At the heart of this site is a target arginine, set in a helix close to the chain's end and beside an exposed strand edge. It is long and positively charged, so it can pair with an acid or lie against a greasy side chain. The target is a phosphoribosyl transferase domain protein from Actinomycetes, and the sequence shown may be one domain of it. The binder is a small designed protein of 91 residues. Everything below, structures and binding effects alike, was computed, and nothing was measured at the bench.

Target sequence: MRPFEDRSDAGRQLAQRLKHLYGRGVVVLGLPRGGVPVAFEVAKALQAPLDVLVVRKLGVPFQPELAFGAIGEDGVRVLNDGVVRAASLDDEDVQAVERTQRIELQRRVERFRRGRDRIPLTGRIAVIVDDGIATGATAKAGCQVARAQGPAR

Starting binder sequence: DEENEELFKEFLEFLKENFPDEAELIESIIEKNPNAYVIAFKDEDGDLVLRLVFPLGGFIFKIDFILTPNGNFIIIIGMFKSKEDMLKSFQ

This is the structural model for those sequences.
């Protein structure tokens, strides 16, 4: 209870600092699960749509904490070519990890969306909110996925 | 730090011409948080990033303003309990 109340209050104070974005075609994206309460306060203050940004890291098979890429909804995949090369991953290695992580991604999408469609980012300013509990690699993956989804999608 | 300030000024001038509401937002945050950390850099993807770090509401906020080469504008907000936690998030 206390952590959400503290985060919600901080989110409300932050939202006041973001008022210049009111009416600017913003979509606020929370990184589940911890980023969503702060994203809600921001979206409310800006009267902007609120959505979730569902992503999965692609971890090196023998060192899963080291991400070689990320995946998101609508078939988005981003690879870090440097990590792929350094870990000597071939196409089969990448595809195997991606296949596994897409199953988990689909589970999370079903859980967080409950049938709702993704809000398109085309022509919009994406405001991504992370509560700092997730690793920076997760926030980076979220940025890479969101970047890949706009403006075309 | 002096290179960082020059890059920041160049970034902000570009924003004032092309994204004036976002430039006003950035200036407002800096004015209200005089001890804010301000860093401007180009990342590995070629995006121009302006990063503000400041305390608010008992937390440390990091806001990255990201301009892609194709003109997309993305804002990433991280909320951390401490600077140490924020630094851990940098990989």
């Amino acid at each position: 209870m206390r952590p959400f109340e503290d985060r919600s209050d901080a989110g409300r104070q932050l939202a006041q600092r973001l008022k210049h974005l009111y009416g600017r075609g913003v979509v606020v994206l929370g990184l589940p699960r911890g980023g969503v309460p702060v994203a809600f306060e921001v979206a409310k203050a800006l009267q902007a749509p609120l959505d979730v940004l569902v992503v999965r890291k692609l971890g090196v098979p023998f060192q899963p904490e080291l991400a070689f890429g990320a995946i998101g909804e609508d078939g988005v995949r981003v690879l870090n070519d440097g990590v792929v090369r350094a870990a000597s991953l071939d196409d089969e290695d990448v595809q195997a990890v991606e296949r596994t992580q897409r199953i988990e991604l689909q589970r999370r999408v079903e859980r967080f969306r409950r049938g709702r469609d993704r809000i398109p980012l085309t022509g919009r300013i994406a405001v991504i909110v992370d509560d700092g509990i997730a690793t920076g690699a997760t926030a980076k993956a979220g940025c890479q996925v969101a970047r890949a989804q706009g403006p075309a999608r | 730090d002096e290179e960082n300030e020059e890059l920041f000024k160049e970034f902000l001038e570009f924003l004032k011409e092309n994204f004036p509401d976002e430039a006003e937002l950035i200036e407002s945050i800096i004015e209200k948080n005089p001890n804010a950390y301000v860093i401007a850099f180009k990342d590995e993807d070629g995006d121009l990033v302006l990063r503000l770090v400041f305390p608010l509401g008992g937390f440390i906020f990091k806001i990255d303003f990201i301009l892609t080469p194709n003109g997309n504008f993305i804002i990433i907000i991280g909320m951390f309990k401490s600077k140490e936690d924020m630094l851990k998030s940098f990989q």

The arginine is Arg147. In the starting model, binder Asp47 formed a salt bridge with it, while binder Thr68 and Ile74 lay against it. Binder strand 4 (Ile75 to Met79) paired backbone to backbone with the target strand running from Ile125 to Asp130. Binder Phe59, Phe61 and Leu56 covered a target helix around Ala10 and Leu14, and binder helix 2 sat over target Arg17, Leu18 and His20. Each mutant below was built on the parent sequence, meaning the best design so far.

The first mutant carried Asn33Asp, in a loop after helix 2. With this swap in place, binding to the target was predicted to be far weaker than for the parent sequence, which stayed unchanged. Asn33 had only brushed target Arg17, and Asp33 had no lasting contact at all. Binder Lys32 also lost Arg17. An acid near an arginine sounds favorable, but no salt bridge formed, and the contacts don't account for so large a drop.

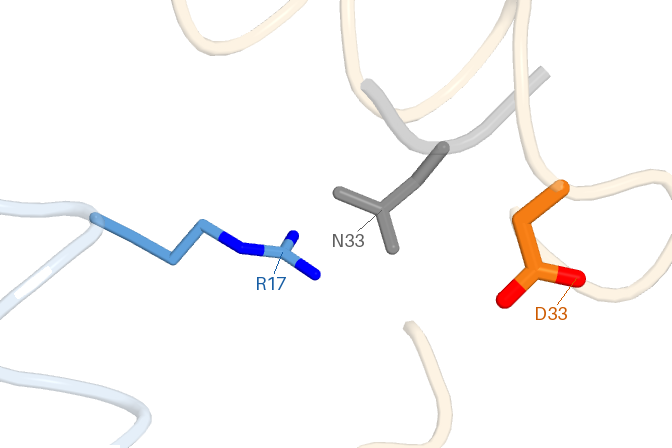
Close-up of Asn33Asp near target Arg17, with the old side chain gray, the new one orange and the target residue blue. Each close-up shows one of several predicted models, with close polar atoms joined by dashes; some don't hold up in repeat predictions, and the text doesn't count them.

The next mutant joined Leu25Lys in helix 2 to Ile77Val in strand 4. Against the target, it was predicted to perform worse than the parent sequence, so neither swap was kept. Leu25 had covered target Leu18, His20 and Leu21; Lys25 kept only His20. Val77 lost Val127 but held Leu14, Val129 and its backbone pairing. A charged lysine probably suited the greasy leucines poorly, though the pair was never separated.

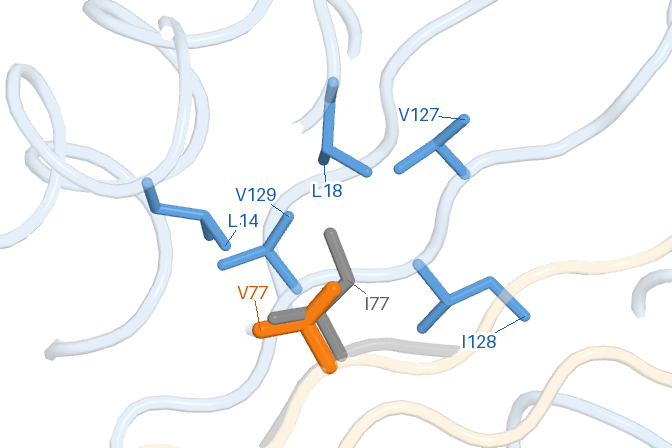
Close-up of Ile77Val, with target Leu14, Leu18, Val127, Ile128 and Val129.

Then came Phe11Val in helix 1 with Glu24Gly in helix 2. Relative to the parent sequence, the pair was predicted to favor complex formation with the target, and both swaps were carried forward. Position 11 had no lasting target contact before or after. Glu24 had rested on target His20, and Gly24 touched nothing steadily. Meanwhile, binder Lys32 reached His20 and binder Phe73 settled on Ile125. Removing a bulky charged side chain may have eased the helix's fit, but the credit can't be divided between the two.

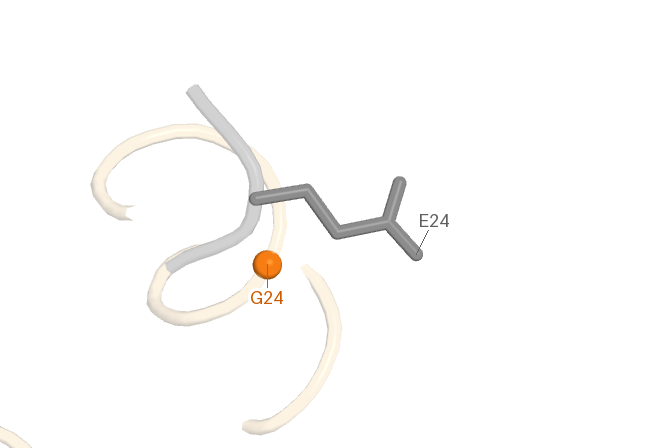
Close-up of Glu24Gly, with the old binder laid onto the new pose; no target residue is close enough to be drawn.

On this new parent sequence, a mutant combined Asp45Tyr, in a loop, with Phe73Tyr, in strand 4. Asp45Tyr plus Phe73Tyr: predicted to be a worse binder, and set aside. Asp45 had bridged to target Arg147; Tyr45 lay on Gln144 instead. Tyr73 kept Ile125 and added Arg153. Helix 2 loosened, as binder Ser28 and Lys32 lost His20 and Ile29 lost Leu18. Trading an acid for a neutral ring gave up a charge pair, a plausible part of the cost.

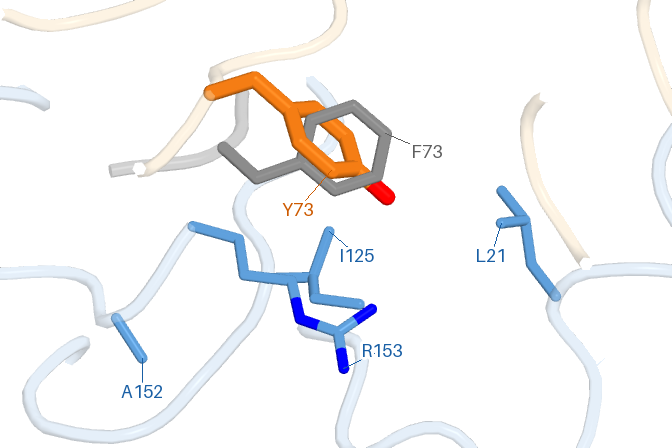
Close-up of Phe73Tyr, with target Leu21, Ile125, Ala152 and Arg153.

Asp47Glu and Ile75Lys, in strands 2 and 4, were evaluated next. This binder was predicted to bind far more weakly than the parent sequence, which stood. Glu47 kept the salt bridge with target Arg147. Ile75 had covered Leu21, Ile125 and Val127 and paired with the backbones of Ala126 and Ile128; Lys75 kept only the pairing with Ile128. The likeliest reason is a charged side chain placed where the target is greasy, though the swaps were tested together.

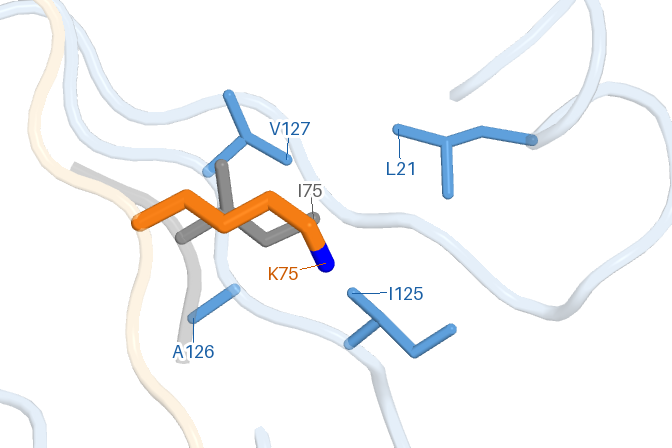
Close-up of Ile75Lys, with target Leu21, Ile125, Ala126 and Val127.

The following mutant had one swap, Asn72Gln, at the start of strand 4. With Asn72Gln in place, binding to the target was predicted to be stronger than for the parent sequence, and the swap was carried forward. Asn72 had only grazed target Pro151, Ala152 and Arg153. Gln72 lay against Arg147, and its side chain hydrogen-bonded to that residue's backbone. The extra length of glutamine, with its polar end intact, probably made this reach possible.

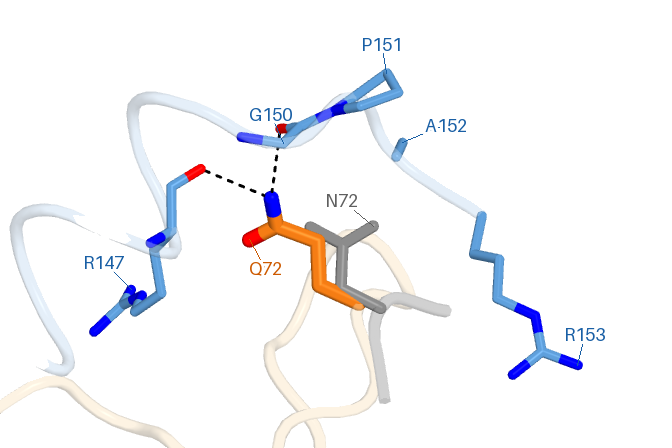
Close-up of Asn72Gln, with target Arg147, Gly150, Pro151, Ala152 and Arg153.

Gly78Arg, in strand 4, was then tried alone. Against the target, this mutant was predicted to perform about on par with the parent sequence, so it was not adopted. Gly78 had lightly touched target Asp130, whereas Arg78 formed a salt bridge with Asp130 and lay on Ala139. Opposite charges explain the new contact, but the contacts don't show why it brought no gain.

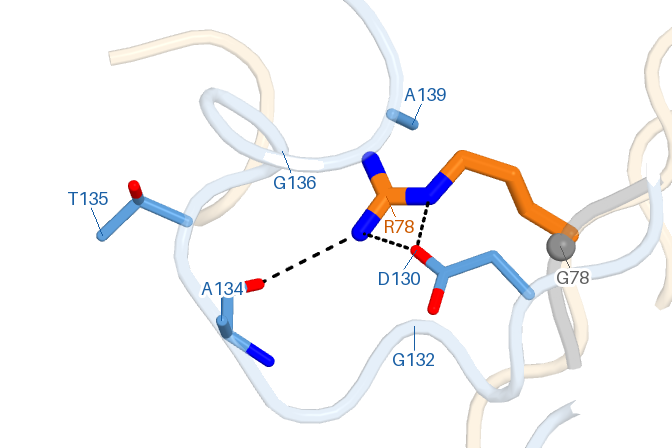
Close-up of Gly78Arg, with target Asp130, Gly132, Ala134, Thr135, Gly136 and Ala139.

Phe61Leu, in strand 3, was another single swap. Relative to the parent sequence, it was predicted to disfavor complex formation with the target, and Phe61 stayed. Phe61 had covered target Ala10 and Leu14; Leu61 only grazed Leu14. Binder Met79 moved onto Ala10 and binder Asp21 bridged to Arg24, yet Ser28, Ile29 and Lys32 lost their helix 2 contacts with Leu18 and His20. The smaller leucine probably left the greasy patch underfilled.

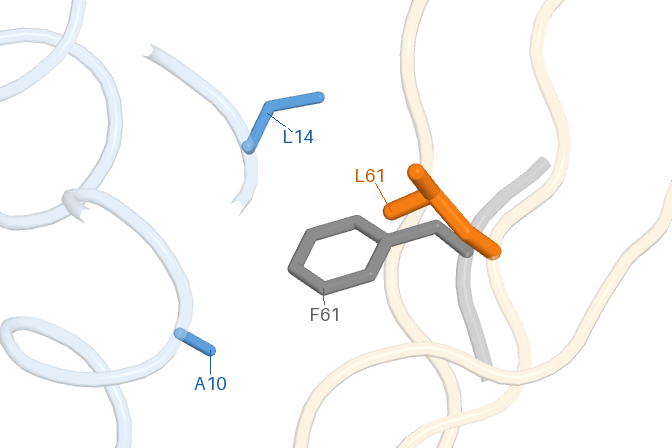
Close-up of Phe61Leu, with target Ala10 and Leu14.

A double mutant paired Asp21Glu in helix 2 with Phe73Val in strand 4. Asp21Glu plus Phe73Val: predicted to be a far worse binder, and rejected. Glu21 gained a salt bridge with target Arg24 and a backbone hydrogen bond to His20, where Asp21 had barely met Arg24. Val73, however, lost Ile125, and Ser28, Ile29 and Lys32 again let go of Leu18 and His20. The shorter valine may have been too small to reach Ile125.

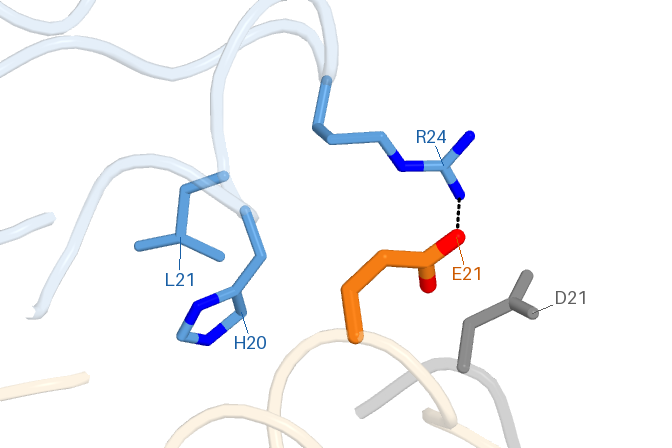
Close-up of Asp21Glu, with the old binder laid onto the new pose and target His20, Leu21 and Arg24.

Asp21Glu returned, this time with Gly57Ala in a loop, and the two were evaluated together. This binder was predicted to bind about as strongly as the parent sequence, which was left alone. Glu21 still only skimmed target Arg24. Gly57 had lightly touched Ala10 and Gln13, and Ala57 rested more firmly on Ala10. Binder Glu44 lost its contact with Lys140. One added methyl group is a small change, in keeping with a flat result.

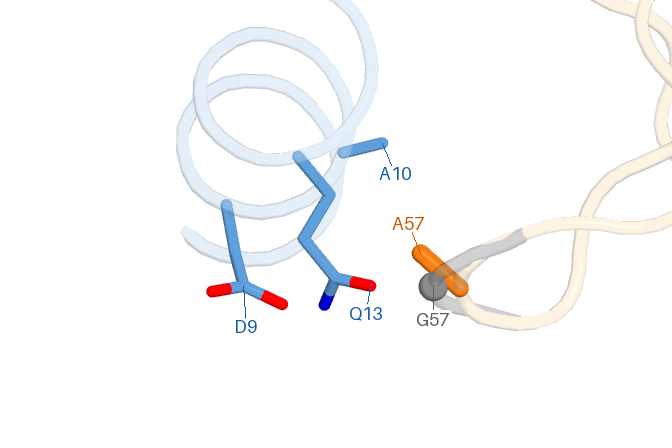
Close-up of Gly57Ala, with target Asp9, Ala10 and Gln13.

Phe73Val came back alongside Met79Ile, both in strand 4. With these swaps in place, binding to the target was predicted to be far weaker than for the parent sequence, so both were dropped. Val73 again lost target Ile125. Ile79 kept Val38 and its backbone bonds to Asp130 and Gly132, but lost Arg7 and Asp131. Binder Asn33 also lost its hydrogen bond to Arg17. Both new side chains were shorter, which fits the lost reach, but their shares can't be told apart.

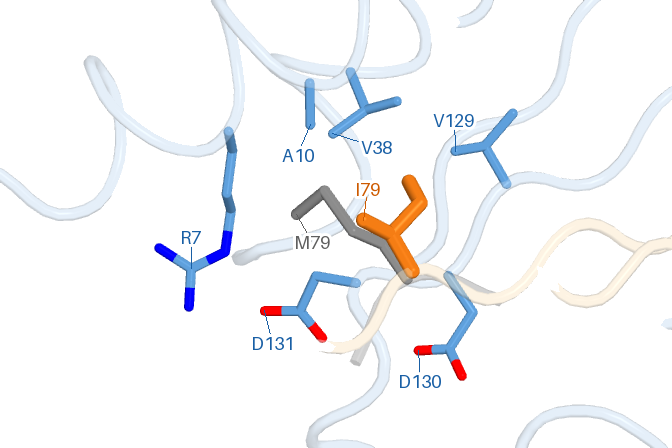
Close-up of Met79Ile, with target Arg7, Ala10, Val38, Val129, Asp130 and Asp131.

Next, Asp21Glu was joined to Leu25Ala, both in helix 2. Against the target, this mutant was predicted to perform worse than the parent sequence, which was kept. Glu21 bridged to target Arg24 and touched His20. Leu25 had covered His20 and Leu21, while Ala25 met only Leu18. Alanine offers much less greasy surface, a likely part of the loss.

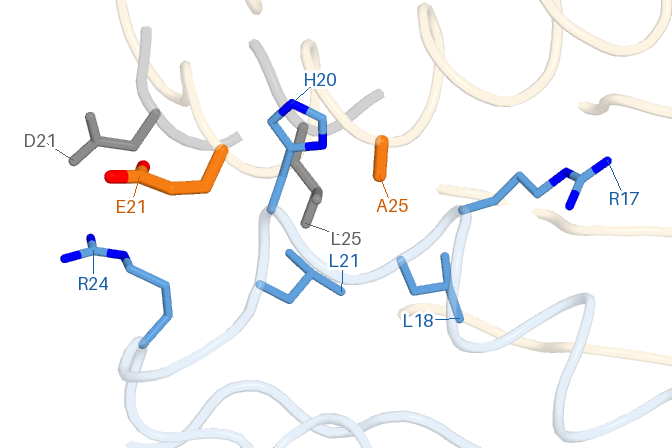
Close-up of Leu25Ala and Asp21Glu, with the old binder laid onto the new pose and target Arg17, Leu18, His20, Leu21 and Arg24.

Ile63Met in strand 3 and Ile74Met in strand 4 were tested as a pair. Relative to the parent sequence, they were predicted to leave complex formation with the target about unaffected, and were not adopted. Met63 settled on target Leu18, which Ile63 had only grazed, and Met74 added Ala146 to Arg147. Against that, binder Asp45 lost its salt bridge with Arg147. Methionine and isoleucine are both greasy and similar in size, which fits the even result.

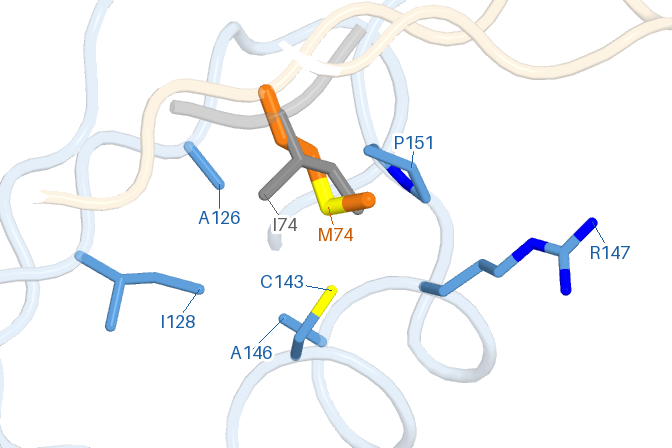
Close-up of Ile74Met, with target Ala126, Ile128, Cys143, Ala146, Arg147 and Pro151.

Ser28Glu, in helix 2, followed as a single swap. Ser28Glu: predicted to be a worse binder, and not kept. Both Ser28 and Glu28 lay against target His20, but binder Lys32 lost that histidine, and binder Lys81 ended up near Arg7, two like charges together. The larger, charged glutamate may have crowded a spot that suited a small serine.

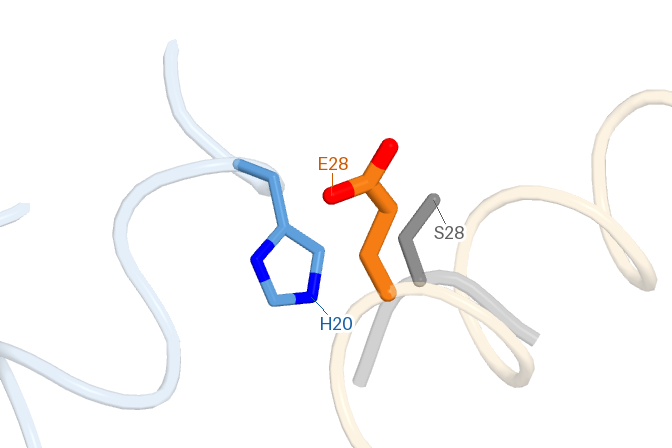
Close-up of Ser28Glu, with target His20.

Leu25Phe and Asn33Asp were evaluated together. This binder was predicted to bind more weakly than the parent sequence, which stood. Phe25 traded target His20 and Leu21 for Arg17 and Leu18. Asn33, which in this parent hydrogen-bonded to Arg17, became an Asp33 with no steady contact. Phenylalanine's extra bulk may have disturbed the helix, but the swaps can't be separated.

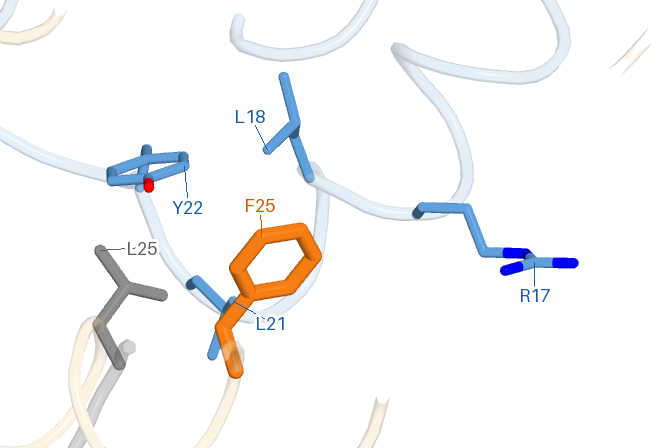
Close-up of Leu25Phe, with the old binder laid onto the new pose and target Arg17, Leu18, Leu21 and Tyr22.

Ile29Glu, also in helix 2, was tried alone. With Ile29Glu in place, binding to the target was predicted to be far weaker than for the parent sequence, which remained the best. Ile29 had covered target Leu18 and Leu21; Glu29 bridged to Arg17 instead. One charge pair probably didn't repay the lost greasy cover.

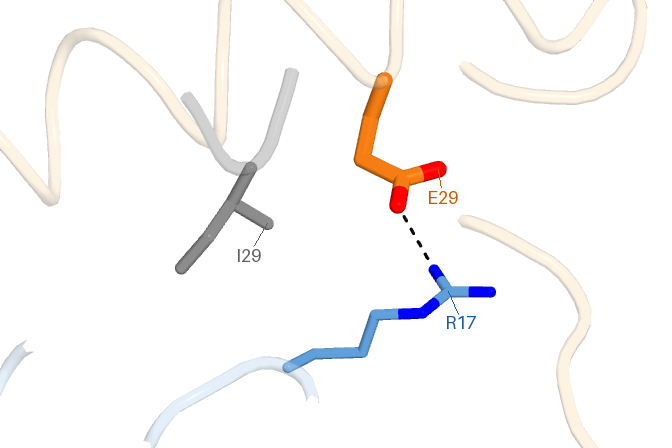
Close-up of Ile29Glu, with the old binder laid onto the new pose and target Arg17.

The best design overall was therefore the start plus Phe11Val, Glu24Gly and Asn72Gln, predicted to bind far more strongly than the start.

Best binder sequence: DEENEELFKEVLEFLKENFPDEAGLIESIIEKNPNAYVIAFKDEDGDLVLRLVFPLGGFIFKIDFILTPNGQFIIIIGMFKSKEDMLKSFQ

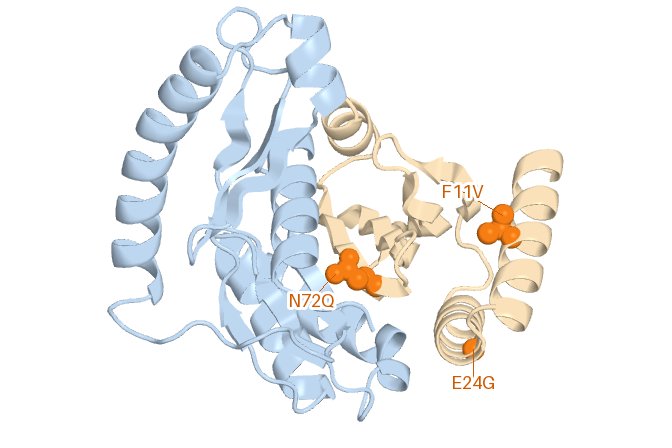
The whole complex, target pale blue and binder pale orange, with the side chains that differ from the start as orange spheres.

What does this target want? The predictions favor a greasy strand 4 along Ile125 to Asp130, with isoleucine at 75 and phenylalanine at 73, although both were tested only in pairs. They favor a full aromatic ring at 61, over Ala10 and Leu14, and a long polar side chain at 72 to reach Arg147. On helix 2, they favor isoleucine at 29, a small residue at 28 and probably leucine at 25, since lysine, alanine and phenylalanine there all came in weaker pairs. Asparagine suits 33 better than aspartate.

What should be avoided is charge over the greasy leucines, and trust in salt bridges alone: new ones at 29 and 78 brought no predicted gain. After Glu24Gly, every weaker mutant also lost some contact between helix 2 and Leu18 or His20, and no equal or better one did. That is a correlation, not a proven cause, but it makes the helix's seating worth checking first.